# Fitting a nanobody to a ParB N-terminal domain-containing protein

The surface this nanobody covers is a largely hydrophobic patch of strands, loops and a helix end on a bacterial ParB N-terminal domain-containing protein.

Target sequence: MTKKFRVNKNFSPCTSGDEDEVYRNGIFEFNITKMIEYIRKNSANIRPEVVAVEDFCKEFSSIDEAYMDKVDVSQPVIIAEIAPGRYNLIDGNHRMEKARRMGLVSLMAYKMDVEQHMQFLTDKRGYVAYIEYWNSKLR

Starting nanobody: DVQLVESGGGVVQPGGSLRLSCVASGYTDGLLEMGWYRQAPGKEREKVAHITYELGAYYADSAKGRFTISRDESKNTVYLQMNSLRPEDTAAYYCRAFHYRGGRLYWGQGTLVTVSS

Computed backbone of the complex, before any changes:
């Protein structure tokens, strides 16, 4: 978890199809569709965990109100270790907001460590920048 | 489905105490949290206290310091210990549970609490 990473010159970006969903944070882009497929393929080893709604609900600025009625809170959200020890919500903004509106204090989440989610970066420049970012947050 | 049965309501004088119980039955595997809401006559239903099995207890400001939520060893029963009761605590108290696998809320039928001289 406090591991310094070296850039793999042979890194192969995760190709995004036309219908794939992505998570963007600055120049960092992750293929969420492929991440979900990975979680399903590894379901014996990647189990959902309980997380506190209040730890993630304040990050939302864009909620599609027309979609809220259809949101299914039984589907675990995805959080990822973007910096050492710091997890961001990368999939399930509407689920987390609906949980907050329902008065829930907890929800199920898949927690992806840095080595699990880096493979889903969609472009090489973003990958290199991400390695530099991660290493810059080590102490 | 999940069924919730409340008990322990009654009439008590100001300053008194009551202990409410809520027993969950049915498909209880997957219950993530249980707790209490209340509704006074002519008012909206409001949160009182909730407990999650891994993250602990949460209280509304009106309950802090006077009420304690807890659960039994089976985790199918939650209690609300209400101390220093006031006339404004008079309400129907409802147990609520969230089942994460179905994404559904379940409500009990309520138990009446009356605080009066």
């Amino acid at each position: 978890m406090t591991k310094k990473f070296r850039v793999n010159k042979n890194f192969s970006p995760c190709t995004s199809g036309d219908e794939d969903e992505v998570y963007r944070n600055g120049i960092f882009e992750f293929n969420i569709t492929k991440m979900i497929e990975y979680i399903r393929k590894n379901s014996a080893n990647i189990r959902p965990e309980v997380v506190a709604v209040e730890d993630f609900c304040k990050e939302f600025s864009s909620i599609d109100e027309a979609y809220m009625d259809k949101v299914d809170v039984s589907q675990p959200v995805i959080i990822a270790e973007i910096a050492p020890g710091r997890y961001n919500l990368i999939d399930g903004n509407h689920r987390m907001e609906k949980a907050r509106r329902m008065g829930l204090v907890s929800l199920m989440a898949y927690k992806m460590d840095v080595e699990q989610h880096m493979q889903f970066l969609t472009d090489k420049r973003g990958y290199v920048a991400y390695i530099e970012y991660w290493n810059s947050k080590l102490r | 489905d999940v069924q919730l049965v409340e008990s322990g309501g009654g009439v008590v004088q100001p300053g008194g105490s009551l202990r409410l119980s809520c027993v969950a039955s049915g498909y209880t595997d997957g219950l993530l949290e249980m707790g209490w809401y209340r509704q006074a006559p002519g008012k909206e239903r409001e949160k009182v206290a909730h407990i999650t099995y891994e993250l602990g207890a949460y209280y509304a400001d009106s309950a802090k310091g006077r009420f304690t939520i807890s659960r039994d060893e089976s985790k199918n029963t939650v209690y609300l210990q209400m101390n220093s009761l006031r006339p404004e605590d008079t309400a129907a108290y409802y147990c609520r549970a969230f089942h994460y696998r179905g994404g559904r809320l379940y409500w009990g039928q309520g138990t009446l609490v009356t605080v009066s001289s």

Numbering runs sequentially along each chain, without any antibody scheme. All structures and binding effects described here are computed, and none has been measured.

At the outset, the binder's Leu32 in CDR1 rests against target Val50, Ser106, Leu107 and Met108, while its Glu33 hydrogen-bonds to target Val105 and Ser106. CDR2 covers target Val50, Ala52 and Val105, and CDR3 reaches Val73, Met102, Leu104 and Met108. Each candidate is built from, and compared with, the best design so far, called the template.

## L55Y

Is L55Y beneficial, detrimental or neutral? Detrimental, by prediction. The binder's Leu55, in CDR2, lies against target Val50 and Ala52. With tyrosine there, no reliable binding pose emerges, so new contacts cannot be read. A broad, rigid ring may suit these small nonpolar partners less well than leucine does.

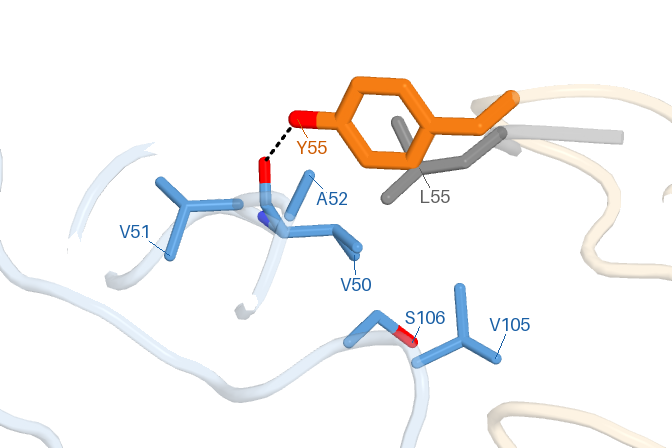
L55Y near target Val50, Ala52 and Ser106, with the old side chain gray, the new one orange and target residues blue. Dashes in these pictures mark polar contacts in a single prediction; only those that persist from model to model count as bonds in the text.

## T52Y

Is the T52Y candidate a weaker or stronger partner for the target? Much weaker, the model suggests. The binder's Thr52, in CDR2, only grazes target Val105 and Ser106, and the tyrosine version has no dependable pose. A light contact need not mean spare room, and the ring probably exceeds the space available.

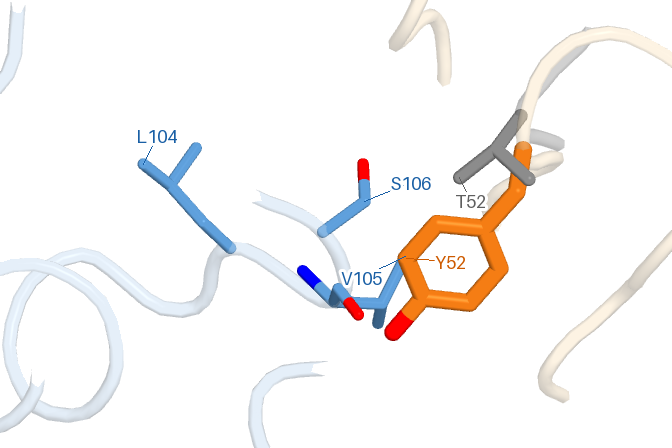
T52Y laid onto the earlier design's pose, beside target Leu104, Val105 and Ser106.

## L105H

Does L105H enhance affinity over the template? No, predicted affinity is greatly diminished. The binder's Leu105, in CDR3, sits against target Met102, whereas the histidine candidate cannot be placed with confidence. A polar ring is plausibly a poor substitute for an aliphatic side chain next to methionine.

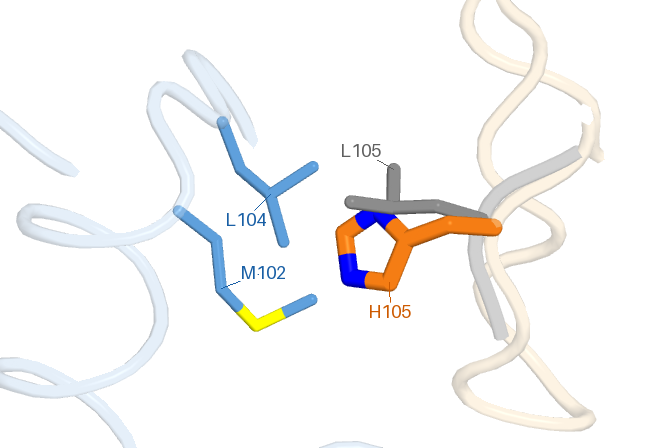
L105H laid onto the earlier design's pose, beside target Met102 and Leu104.

## H50L/T52S/G103W

Is H50L/T52S/G103W a stronger binder? No, it is predicted to be far weaker. In the template's CDR2, His50 has no steady target contact and Thr52 brushes target Val105 and Ser106. In CDR3, the binder's Gly103 just reaches target Val73 and Ser74. The candidate yields no trustworthy pose. Tryptophan in place of glycine could crowd the interface, but the blame cannot be divided among simultaneous replacements.

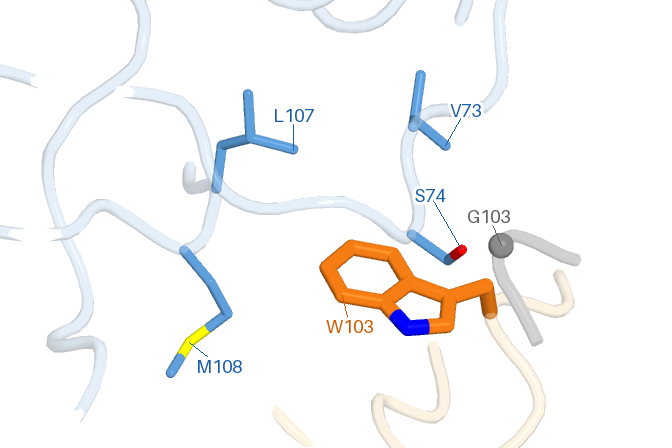
G103W beside target Val73, Ser74, Leu107 and Met108.

## E54G/Y58K/L105I

Is it fair to say that E54G/Y58K/L105I outperforms the template? Yes, in predicted binding it does, and it becomes the new template. In CDR2, the binder's Glu54 lies against target Val50, while the glycine replacing it makes no steady contact. Binder Tyr58 rests on target Val105, whereas Lys58 forms a salt bridge with the target's own Glu54. In CDR3, Ile105 meets target Leu104 where leucine meets Met102.

Elsewhere, binder His50 gains contact with target Val105, framework Lys47 loses its hydrogen bond to the backbone of target Gly103, and binder Phe98 leaves target Met102. Adding a charge pair and removing an acid from beside a valine both make chemical sense, but no replacement can claim the gain alone.

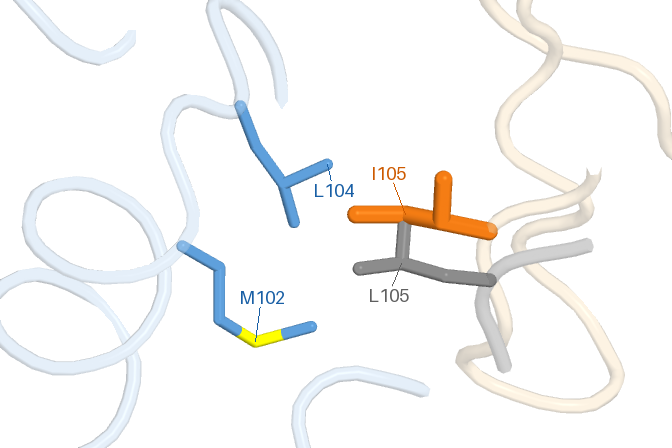
L105I beside target Met102 and Leu104.

## Y100Q

Which binds more tightly, the Y100Q candidate or the template? The template, as modelled. The binder's Tyr100, in CDR3, leans on target Met108. Glutamine keeps that contact and adds a hydrogen bond to the backbone of target Ser74. Methionine associates well with aromatic rings, so the new bond probably fails to repay the loss of tyrosine's flat face.

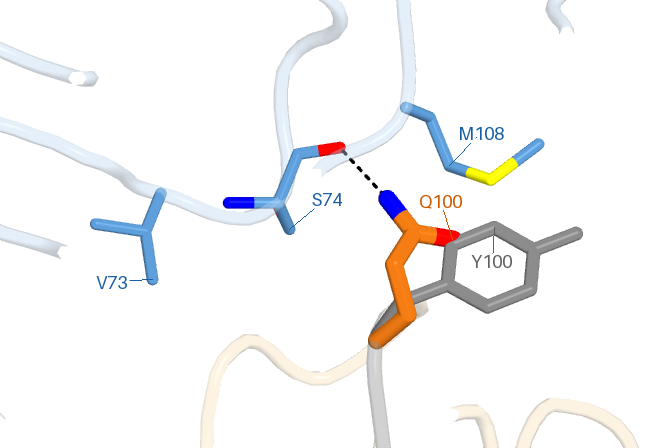
Y100Q beside target Val73, Ser74 and Met108.

## T52V

Would you call T52V beneficial, detrimental or neutral? Beneficial in the prediction, and Val52 joins the template. The binder's Thr52 only skims target Val50, Val105 and Ser106, while valine settles against Ser106. Valine has nearly threonine's shape, with a methyl in place of the hydroxyl. Set beside the tyrosine result, this suggests a tight space that rewards a compact, nonpolar side chain.

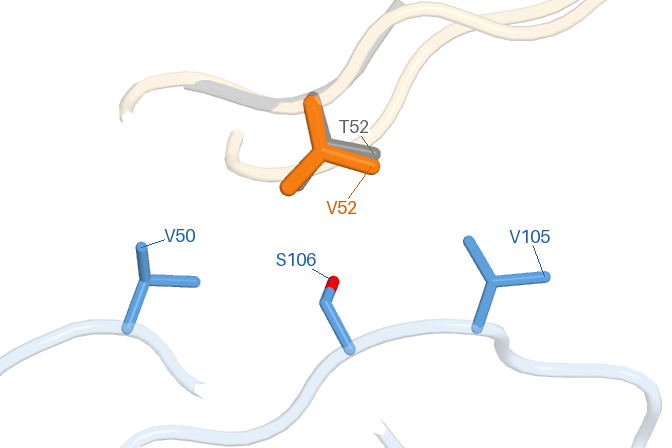
T52V beside target Val50, Val105 and Ser106.

## L55R

Does L55R make a weaker or stronger partner? Weaker, it appears from the model. The binder's Leu55 covers target Val50 and Ala52, but arginine keeps only Val50, and binder Glu33 also stops packing against target Val105. Both arginine and tyrosine fall short here, which points to a site that prefers a medium-sized aliphatic residue.

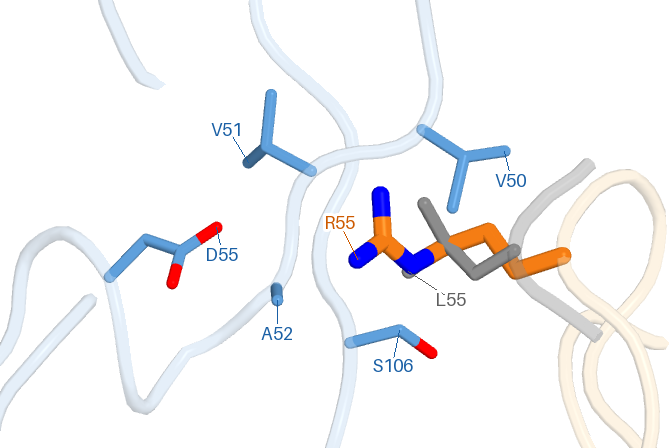
L55R near target Val50, Ala52 and Asp55.

## G102L

Does the G102L candidate show enhanced affinity? Yes, predicted affinity is enhanced, and Leu102 is carried forward. Glycine and leucine at this CDR3 position both make only glancing contact with target Ser74, so direct contacts do not explain the gain. The binder's Phe98, however, now reaches target Leu107. Leucine may act indirectly, by shaping or steadying the loop.

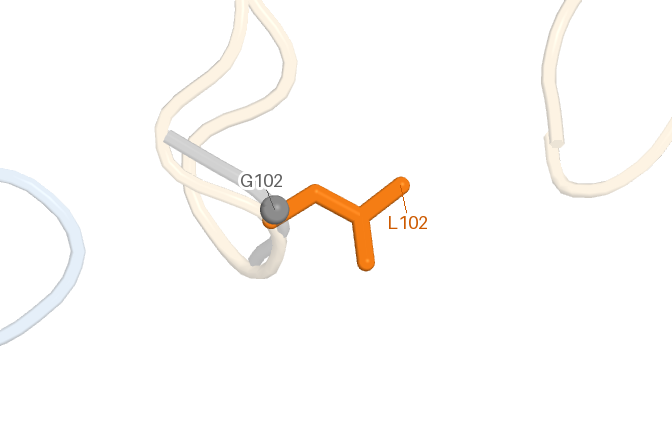
G102L, with no target residue close enough to be drawn.

## G103K

Is the G103K candidate a stronger binder? No, it is computed to be far weaker. The binder's Gly103 lightly touches target Val73, Ser74 and Met102. Lysine presses against target Asp72 and Ser74 and forms a salt bridge with Asp72, while binder Leu55 picks up target Val51.

But binder Phe98 loses target Val73 and Leu107, and binder Ile105 loses target Met102. The salt bridge seems to come at the expense of CDR3's hydrophobic seating. The earlier tryptophan candidate, though it carries other replacements, also fits a need for glycine's small size or flexibility.

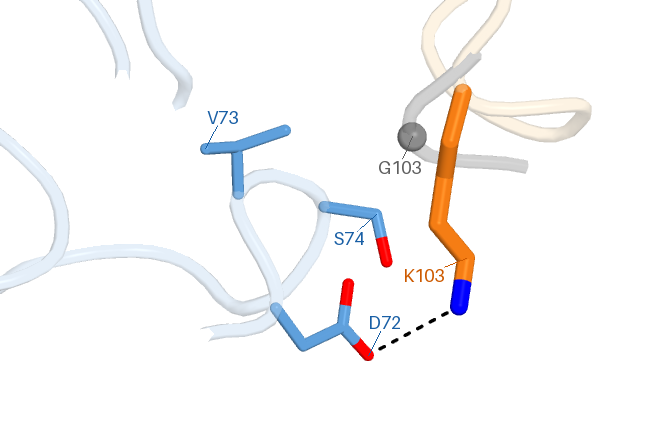
G103K beside target Asp72, Val73 and Ser74.

## Y53Q

Can we say that Y53Q outperforms the template? No, predicted binding is on par, and tyrosine stays. At this CDR2 position, tyrosine and glutamine alike scarcely reach target Val50. Unlike the ring of binder Tyr100, this one apparently has little to do at the interface.

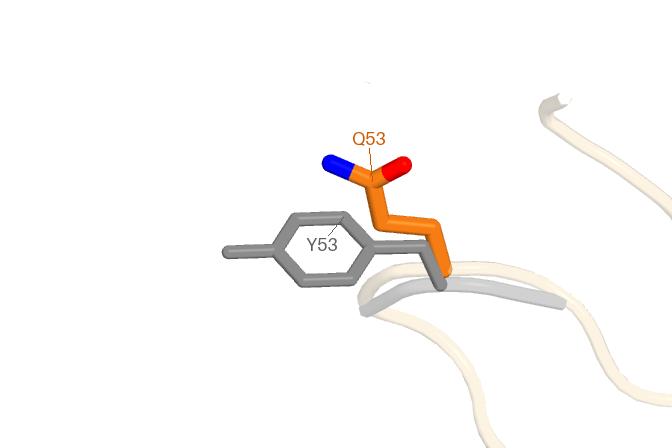
Y53Q, with no target residue near enough to be shown.

## I105L

Between the I105L candidate and the template, which binds more tightly? Neither; they look equivalent in the model, so isoleucine remains. Both side chains nestle against target Met102 and Leu104, although binder Arg96 loses its hydrogen bond to the Met102 backbone in the candidate. Either aliphatic isomer seems to serve where histidine does not. This reversal also hints that the gain from E54G/Y58K/L105I owes more to its CDR2 replacements, though the template has since changed.

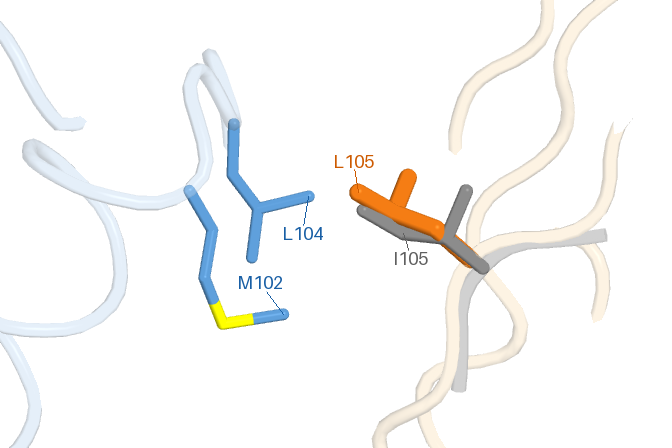
I105L beside target Met102 and Leu104.

## G54A

Which label fits G54A: beneficial, detrimental or neutral? Neutral, as computed, and glycine is kept. The binder's Gly54 is only marginally in touch with target Val50, and alanine has no steady contact. This part of CDR2 appears to accept an extra methyl group without profiting from it.

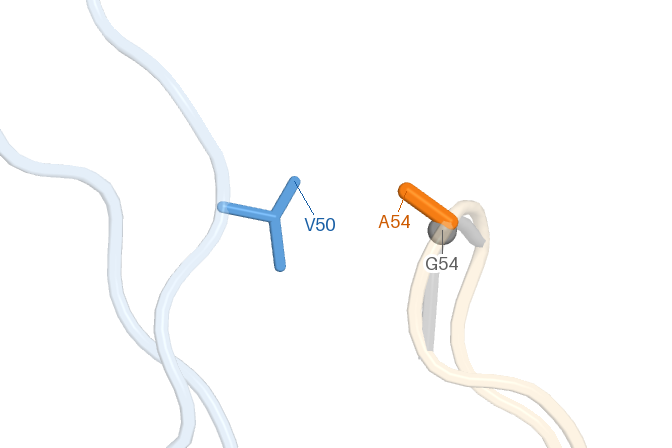
G54A beside target Val50.

## E33V

Is the E33V candidate a weaker or stronger partner? Far weaker, according to the prediction. The binder's Glu33, in CDR1, lies along target Leu104 and Val105, hydrogen-bonding to the backbone of Val105 and Ser106 and to the Ser106 side chain. Valine retains only its contact with Val105. In addition, binder Val52 loses target Ser106, and binder Leu55 loses target Ala52.

Even a hydrophobic patch has backbone groups that need polar partners. Glutamate probably anchors the binder by satisfying them, which valine's side chain cannot do.

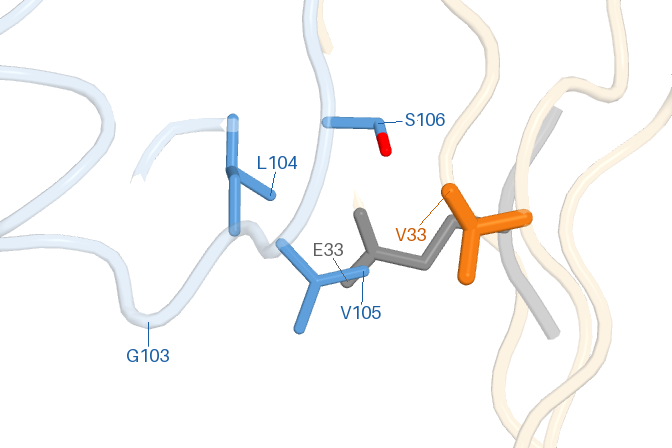
E33V beside target Leu104, Val105 and Ser106.

## R96M

Does R96M raise affinity above the template's? No, predicted affinity is comparable, and arginine is retained. The binder's Arg96, in CDR3, hydrogen-bonds to the backbone of target Met102, while methionine finds no steady contact. That bond seems dispensable, consistent with its loss at no evident cost in the I105L candidate.

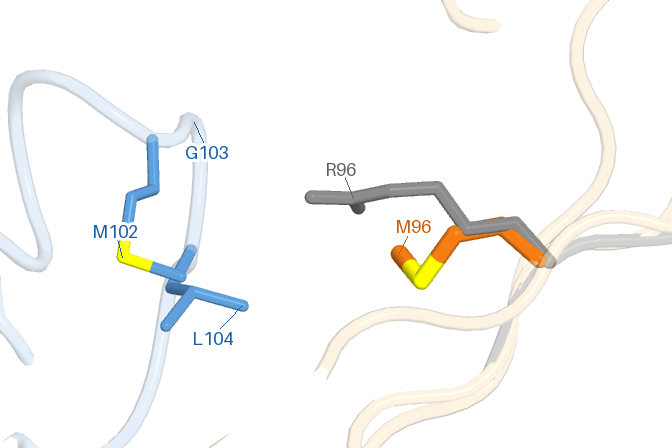
R96M beside target Met102, Gly103 and Leu104.

## What this target wants from a binder

The best design carries T52V/E54G/Y58K/G102L/L105I. It is predicted to bind far better than the starting nanobody, and its interface is modelled with confidence.

Final sequence: DVQLVESGGGVVQPGGSLRLSCVASGYTDGLLEMGWYRQAPGKEREKVAHIVYGLGAKYADSAKGRFTISRDESKNTVYLQMNSLRPEDTAAYYCRAFHYRLGRIYWGQGTLVTVSS

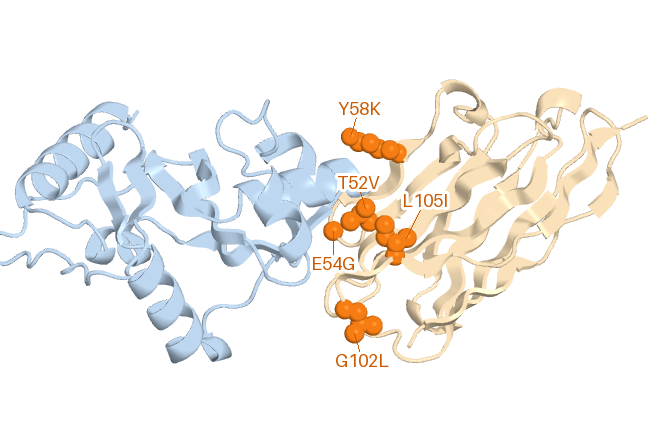
The final complex, with the target pale blue, the binder pale orange and side chains that differ from the start as orange spheres.

The predictions favor a polar anchor surrounded by closely fitted hydrophobic contacts. The anchor is binder Glu33, bonded to target Val105 and Ser106. Around it, the binder does best with compact Val52 against target Ser106, Leu55 over Val50 and Ala52, aromatic Tyr100 on Met108, and isoleucine or leucine at 105 against Met102 and Leu104.

Binder Leu32 and Phe98 also cover much of the patch, though neither is varied. Binder Lys58 pairs with target Glu54, but its benefit is never isolated. Within CDR3, the predictions favor leucine at 102 and glycine at 103, while binder positions 53, 54 and 96 tolerate the alternatives tried.

They argue against bulk at binder positions 52 and 103, tyrosine or arginine at 55, histidine at 105, and stripping the polar group from 33. On this surface, a new hydrogen bond or salt bridge is not expected to help if it costs well-fitted hydrophobic contact.